The target was an ImmA/IrrE family metallo-endopeptidase from the Bacillus cereus group.

Target sequence: MGVKIRDYVMSEKSKQCISLLEDTLERLMDFPQLKQYVGDLLSIEIVENDETDTVAGRYTPARSVIKLYINQLENDATFVYVFLHEFAHHVVHMRVGLDPKYDSVKQNRAFVKEELRAESLARVLAKKLFSDVKDMAEYLKATKSNWKVLRSLWKGDTIPSYNYTYEWKVTFSSDQCRQLALAA

Starting minibinder: MYEYLIKKFFKKLAKEAKENPDLYKKAFDIVFEEYKEDLYNISPSEFYYEVYKELKKLIEEEKK

The two are predicted to dock like this:
Amino acid sequence: MGVKIRDYVMSEKSKQCISLLEDTLERLMDFPQLKQYVGDLLSIEIVENDETDTVAGRYTPARSVIKLYINQLENDATFVYVFLHEFAHHVVHMRVGLDPKYDSVKQNRAFVKEELRAESLARVLAKKLFSDVKDMAEYLKATKSNWKVLRSLWKGDTIPSYNYTYEWKVTFSSDQCRQLALAA
Amino acid sequence: MYEYLIKKFFKKLAKEAKENPDLYKKAFDIVFEEYKEDLYNISPSEFYYEVYKELKKLIEEEKK
């Protein structure tokens, strides 16, 4: 289980974020398929980042690194969700990958699909595993429109209608959770 | 206000892209040509932030 958590802030806030992150990772690792993806991460970096309110998290595919920019992460629900979104990019990347042979149109479609898949997975995980985090249900309801925003980034005339939520619900179903418990 | 704490610029990008569809396509292509040899070093979210910056630049230049 080789993921490292690196604190580049060294503050009371970053210590609280790390404690919450460790709990988050523990919950993910209770499921063998998710544990495998956690194990594939090189590191998770806690960074202050004072320049933008535009990006709160980052996943770097080439290095399997997640960065969390905590200056914009005001509460537990936001922190957990931002991590889950970047973790979802990691899962999607490990399952699908990148194809550098794409032209611009195909690359746009691939990126929009990846964002939709990642957002869908993050929401499924948040609802399934983190509904007890304060205000998580309210956050998920308030951010429902993210789907429309992501779909509008499509360059073509036809807006994608894919529903990735069902795919993830099947992948991480209650029956799978029960099988994990029996295997322990 | 929870709606877009994670990727706040996506909402702005989507709005500008709807209002300027041809410039959005152009902005995407410009950023794609810049990063196509290096896509493993940039996340999709960061790529779209570069697209957003380019789109704003093109809108100001074209004055539509």

The structures and binding effects described here, however plausible, were computed rather than measured.

The E3Q, F47L, Y48R variant was predicted to be a much weaker binder than the starting design, and it could not be placed reliably. In the binder's third helix, Phe47 and Tyr48 had both rested against target Phe111, with Tyr48 also reaching Leu153 and hydrogen bonding to the Asn108 backbone. Shrinking one ring and replacing the other with a charge probably suited this hydrophobic patch poorly. Binder Glu3 had made no lasting contact.

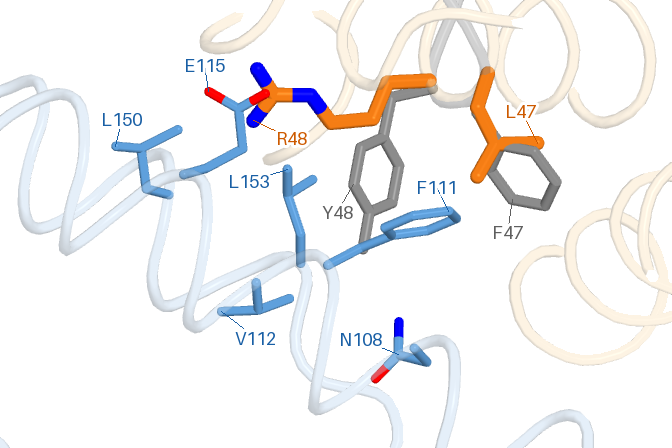
Y48R and F47L overlaid on the earlier pose near target Asn108, Phe111 and Leu153, with old side chains gray, new ones orange and target residues blue. Each close-up shows one of several predicted models, with close polar atoms joined by dashes; some don't hold up in repeat predictions, and the text doesn't count them.

The M1S, K11R, Y48F variant was expected to bind the target far better, and it became the running best. Binder Phe48 gave up the tyrosine's hydrogen bond but kept target Phe111 and Leu153 and added Val112, suggesting that the ring mattered more than the hydroxyl. In the first helix, Arg11 settled against target Val149, which lysine had only grazed. Binder position 1 stayed uninvolved, while Ser43 picked up target Pro61. The gain could not be assigned to any single mutation.

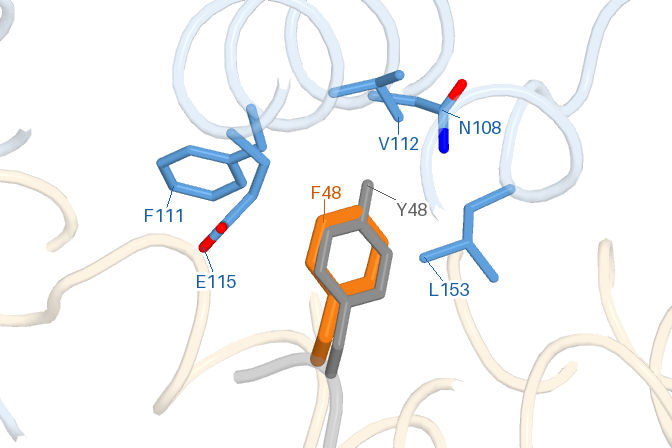
Y48F beside target Phe111, Val112 and Leu153.

The sequence containing Y40H and S45A was predicted to bind much more loosely than the running best, with no dependable pose. Binder Tyr40, in the loop before the third helix, had leaned on target Leu98, and binder Ser45 had hydrogen bonded to target Glu115 through both backbone and side chain. Alanine has no hydroxyl to offer a carboxylate, which may have been costly in this design.

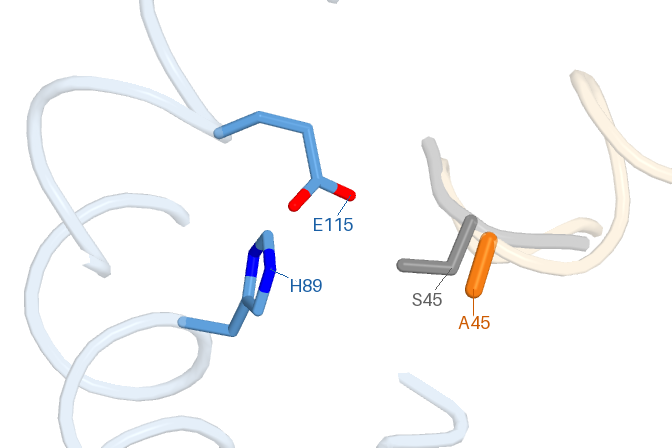
S45A overlaid on the earlier pose near target His89 and Glu115.

Next came S1M, I6Q and Y40E, which diminished predicted binding. In the binder's N-terminal loop, Ile6 had touched target Val82 and His85 and formed a backbone hydrogen bond with Ala56. Glutamine kept Val82 and bonded to Glu86 but lost the others, and binder Lys8 lost its backbone bond to target Thr54. Binder Glu40 only brushed target Leu98, and Met1 found no partner. New polar contacts apparently did not repay the loss of backbone pairing and nonpolar contact.

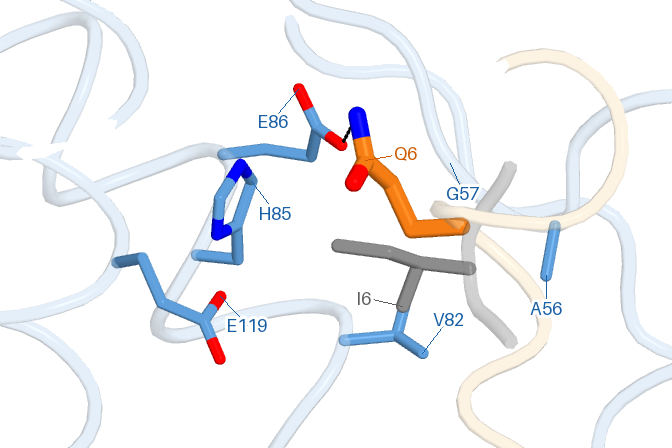
I6Q among target Ala56, Val82, His85 and Glu86.

The S1M, Y4F, Y40H variant was modelled as a weaker binder than the running best. Binder Phe4 lay against target Glu74, whereas the tyrosine had skimmed Tyr139. Binder His40 traded contact with target Leu98 for a backbone bond to Ala62, and Met1 remained idle. Again binder Lys7 left target Val55 and binder Lys8 lost its bond to target Thr54, so a less well anchored N-terminal loop may have been the common problem.

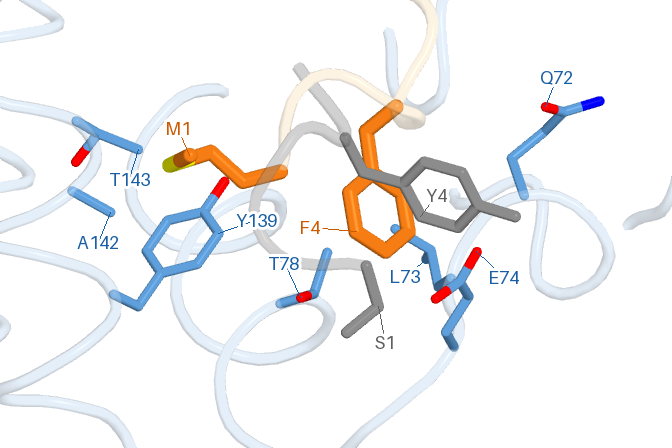
Y4F and S1M near target Glu74, Thr78 and Tyr139.

The Y4F, K7M, F10L variant was predicted to bind better, and it took over as the running best. This time binder Phe4 lay against target Glu119 and Asn146. Binder Met7 abandoned the lysine's salt bridge to target Glu86 and reached Leu150, while binder Leu10 kept target Leu150 and Leu153 and exchanged Glu115 for Val149. Together they appeared to give this leucine-rich target helix a better hydrophobic partner. Binder Leu5 also gained a backbone bond to target Ala56, and binder Ser45 lost its side-chain bond to target Glu115.

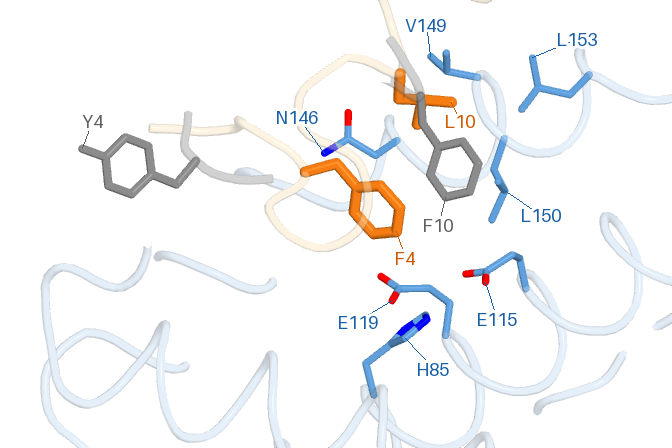
F10L and Y4F with target Glu119, Asn146, Val149, Leu150 and Leu153.

The sequence containing L5I, F9N and P44K was computed to bind far more loosely. Binder Ile5 lost the leucine's contacts with target Thr78 and Val82 and its backbone bond to Ala56. Binder Asn9 offered target Thr54 a hydrogen bond in place of a ring that had covered both it and Asp53. Binder Lys44 kept most of the proline's neighbours and formed a salt bridge with target Glu114, but this seemingly could not offset the disturbed loop, where Lys8 also lost its backbone bond.

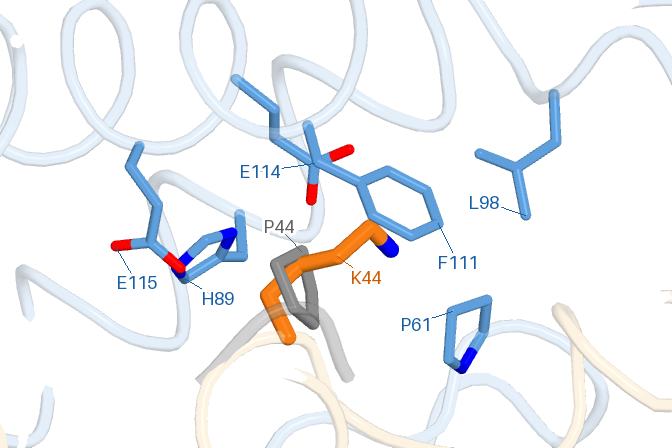
P44K near target His89, Phe111 and Glu114.

When F4K, R11W and F32H were examined, predicted binding fell sharply and no trustworthy pose emerged. Binder Phe32, in the second helix, had spread across target Tyr102, Asp103, Ser104 and Gln107, a surface that the smaller, more polar histidine might cover less well. The design also removed the binder's Phe4 ring and the Arg11 side chain that had hydrogen bonded to target Ser145 and Asn146. Any of these could have been responsible.

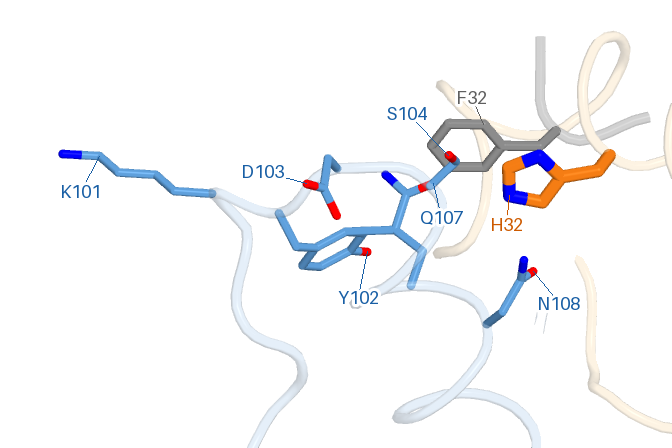
F32H beside target Tyr102, Asp103, Ser104 and Gln107.

The I6L, P21A, S45L variant was computed to be a weaker binder than the running best. Binder Leu6 kept target His85 but lost Val82, while binder Phe4 moved from target Glu119 and Asn146 to Tyr139 and the Leu5 backbone bond disappeared. Isoleucine's branching may have helped hold the loop in register. Binder Leu45 made fuller contact with target Glu115 than serine had, and position 21 stayed clear of the target.

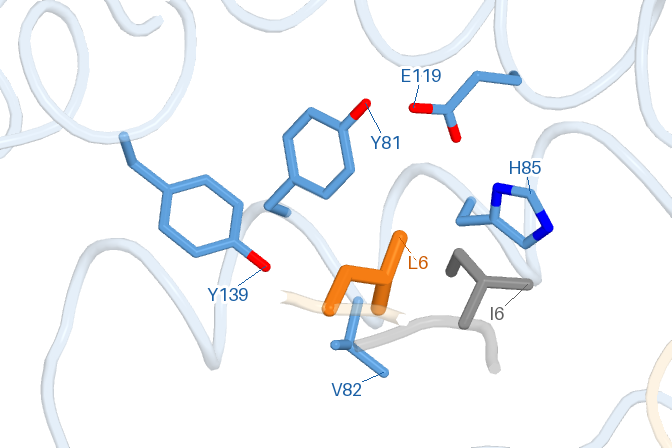
I6L near target Val82 and His85, with the earlier binder overlaid on the new pose.

The K12V, F28W, F48Y variant was predicted to bind much worse, and its position on the target was uncertain. Binder Lys12 had formed a salt bridge with target Asp53, which valine could not make. Binder Phe28 had sat against target Asn108, where tryptophan may have been too bulky, and Tyr48 returned a hydroxyl to the nonpolar site at target Phe111 and Leu153. Their separate effects remained unknown.

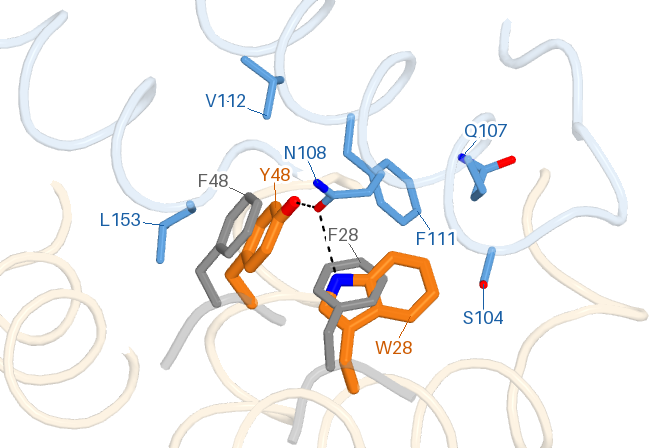
F28W and F48Y near target Asn108, Phe111 and Leu153.

The sequence containing K8L, Y24I and S45N was expected to bind far more loosely, and it found no convincing pose. Binder Lys8 had lain along target Asp53, paired its backbone with Thr54 and hydrogen bonded to Gln72. Binder Tyr24 had covered target Leu153 and Lys155 while bonding to Asn108 and the Leu153 backbone. The aliphatic replacements could supply none of those side-chain hydrogen bonds, a likely cost. Binder Ser45 had been only marginally engaged.

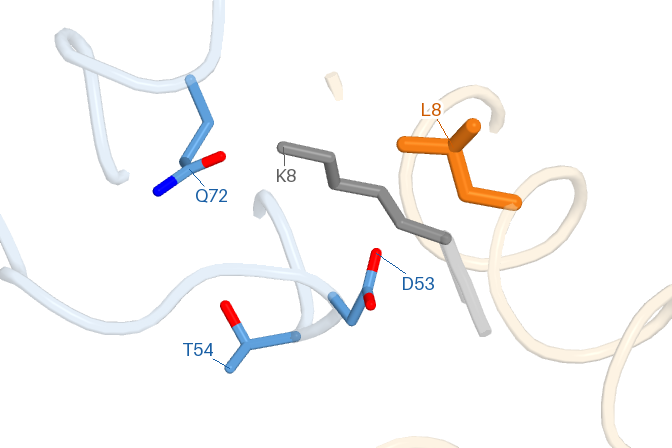
K8L overlaid on the earlier pose beside target Asp53, Thr54 and Gln72.

Y40H and S45A were then examined on the current running best. They enhanced predicted binding and were carried forward. Binder His40 kept the tyrosine's backbone bond to target Ala62 and its contacts with Ala62 and Leu98, losing Pro100, while Ala45 touched the target only lightly. Target Asp53 switched its salt bridge from binder Lys12 to Lys8. These contacts did not clearly explain the gain. However, Ser45 had already lost its bond to target Glu115, which may be why a previously damaging pair was now acceptable.

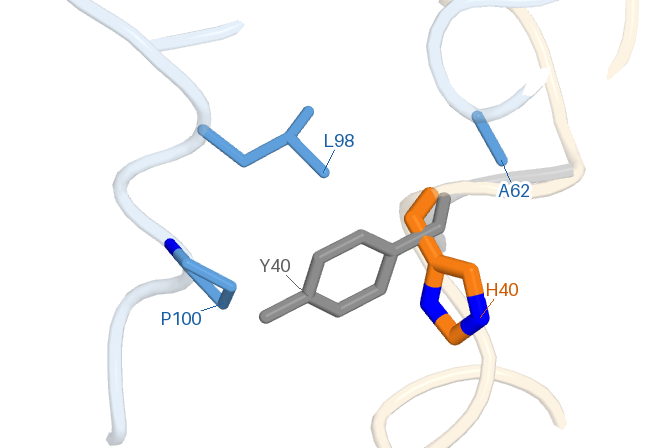
Y40H with target Ala62, Leu98 and Pro100.

The F4Y, M7N, L10F variant was predicted to be a far weaker binder than the running best. Binder Tyr4 retreated from target Glu119 and Leu150, merely grazing Thr143 and Asn146. Binder Asn7 left target Leu150 for a hydrogen bond to the Ala56 backbone, and binder Phe10 lost target Val149. Binder Leu5 also lost its backbone bond. This supported the idea that positions 4, 7 and 10 worked as a hydrophobic group.

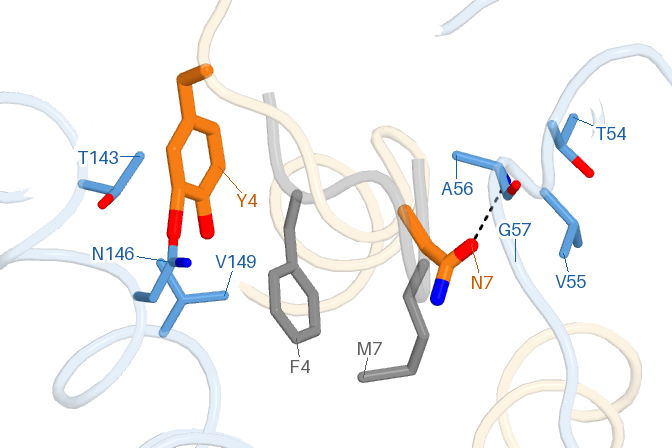
F4Y and M7N near target Ala56, Thr143 and Asn146, with the earlier binder overlaid on the new pose.

The E3A, L39H, N41H variant was expected to bind much worse, and no pose could be trusted. Binder Leu39 had nestled among target Pro100, Gln107 and Phe111, a largely nonpolar setting that may have disfavored histidine. Binder Glu3 and Asn41 had made only glancing contacts, so position 39 was the likeliest cause, although it was not tested alone.

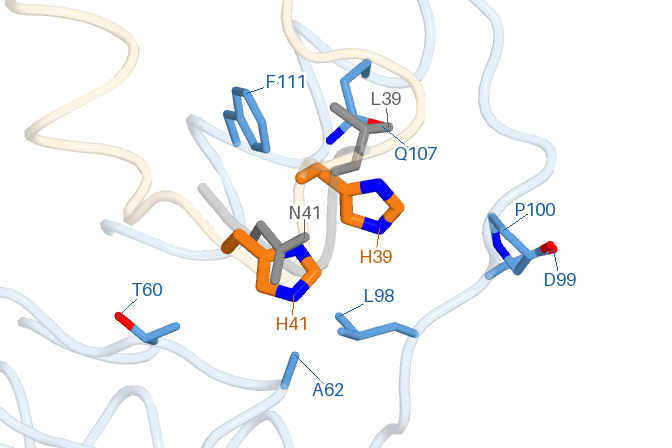
L39H and N41H near target Ala62, Pro100, Gln107 and Phe111.

The sequence containing M7Y and F32I was modelled as binding the target much more loosely. Binder Tyr7 turned from target Leu150 to hydrogen bond with Glu115, and binder Ile32 kept most of the phenylalanine's partners but lost target Asp103. Binder Tyr24 also lost its hold on target Leu153. As with lysine and asparagine, a residue at position 7 that found a polar partner had left Leu150 behind, which may have contributed.

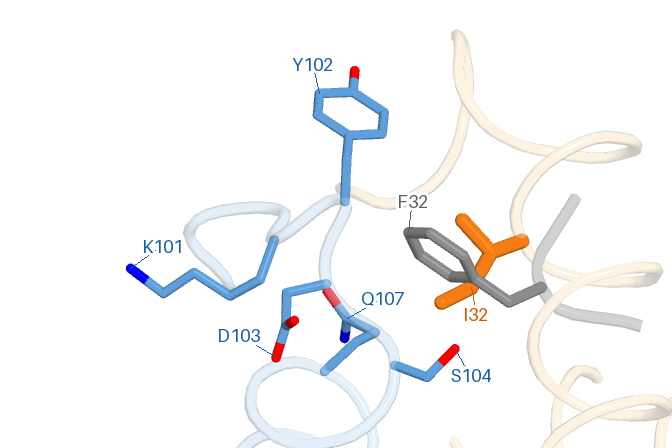
F32I beside target Tyr102, Asp103, Ser104 and Gln107.

With L5P, I6H and F9M, predicted binding was greatly diminished, and the pose shifted. Binder Pro5 kept a backbone bond to target Ala56 but lost Thr78. Binder His6 left target Val82 and His85 for Val55, and binder Met9 moved there too, from Thr54. Binder Lys8 lost both its salt bridge and its backbone bond. A rigid proline next to a polar histidine may have distorted the loop's fit.

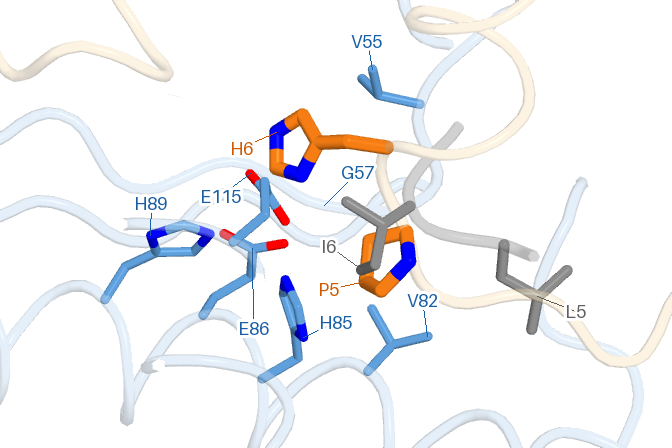
L5P and I6H among target Val55, Val82 and His85.

The M7I, R11L, Y49S variant was computed to be a much weaker binder than the running best. Binder Ile7 did not reach target Leu150, suggesting that hydrophobicity was not enough without methionine's length and flexibility. Binder Leu11 lost the arginine's hydrogen bonds to target Ser145 and Asn146 and scarcely met Val149. Binder Ser49 made no lasting contact where tyrosine had covered target Thr52 and Thr54.

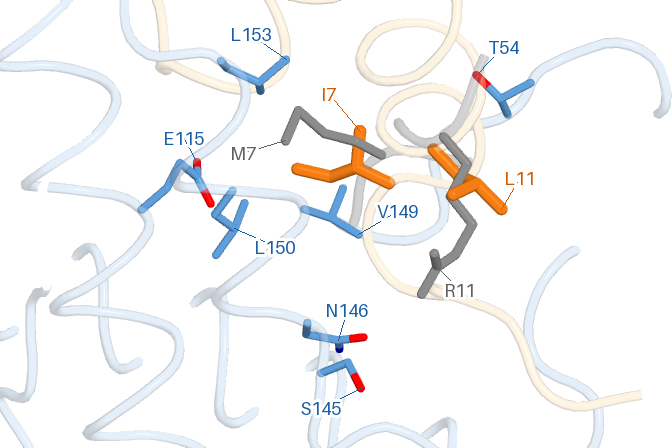
R11L and M7I near target Ser145, Asn146, Val149 and Leu150.

The best design overall carried M1S, Y4F, K7M, F10L, K11R, Y40H, S45A and Y48F. It was predicted to bind far better than the starting design, with a confidently modelled interface.

Final minibinder: SYEFLIMKFLRKLAKEAKENPDLYKKAFDIVFEEYKEDLHNISPAEFFYEVYKELKKLIEEEKK

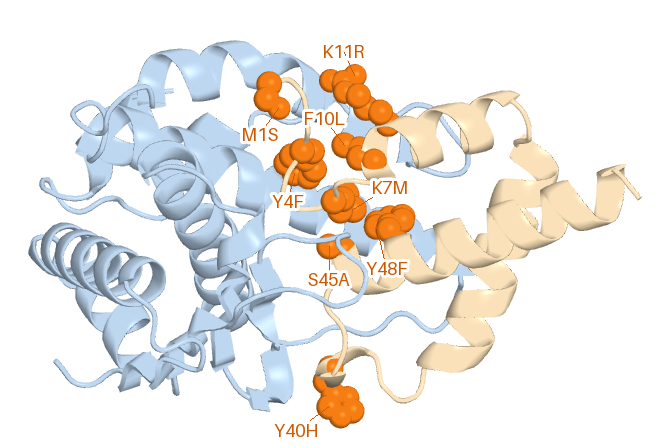
The final complex, with the target pale blue, the binder pale orange and side chains that differ from the start as orange spheres.

Because mutations always came in groups, the preferences at single positions were inferences. The predictions favored hydrophobic cover for target Val149, Leu150 and Leu153, supplied by binder Phe4, Met7, Leu10 and Leu13, with Arg11 hydrogen bonding alongside. They favored a well anchored N-terminal loop, with binder Leu5 and Ile6 against target Val82 and the backbones of Leu5 and Lys8 paired with target Ala56 and Thr54. Around target Phe111, they favored nonpolar residues: binder Leu39, Pro44, Phe47 and Phe48. Binder Tyr24, Phe28, Phe32 and Tyr49 provided further aromatic contact, and binder Lys8, Asp29 and Glu46 complemented the charges of target Asp53, Lys155 and Arg58.

The predictions generally disfavored polar or charged replacements at the hydrophobic positions, removal of side-chain hydrogen bonds at binder positions 8, 11 and 24, and anything that pulled the N-terminal loop out of register. They favored small residues at binder position 45, with alanine acceptable once the serine no longer bonded to target Glu115.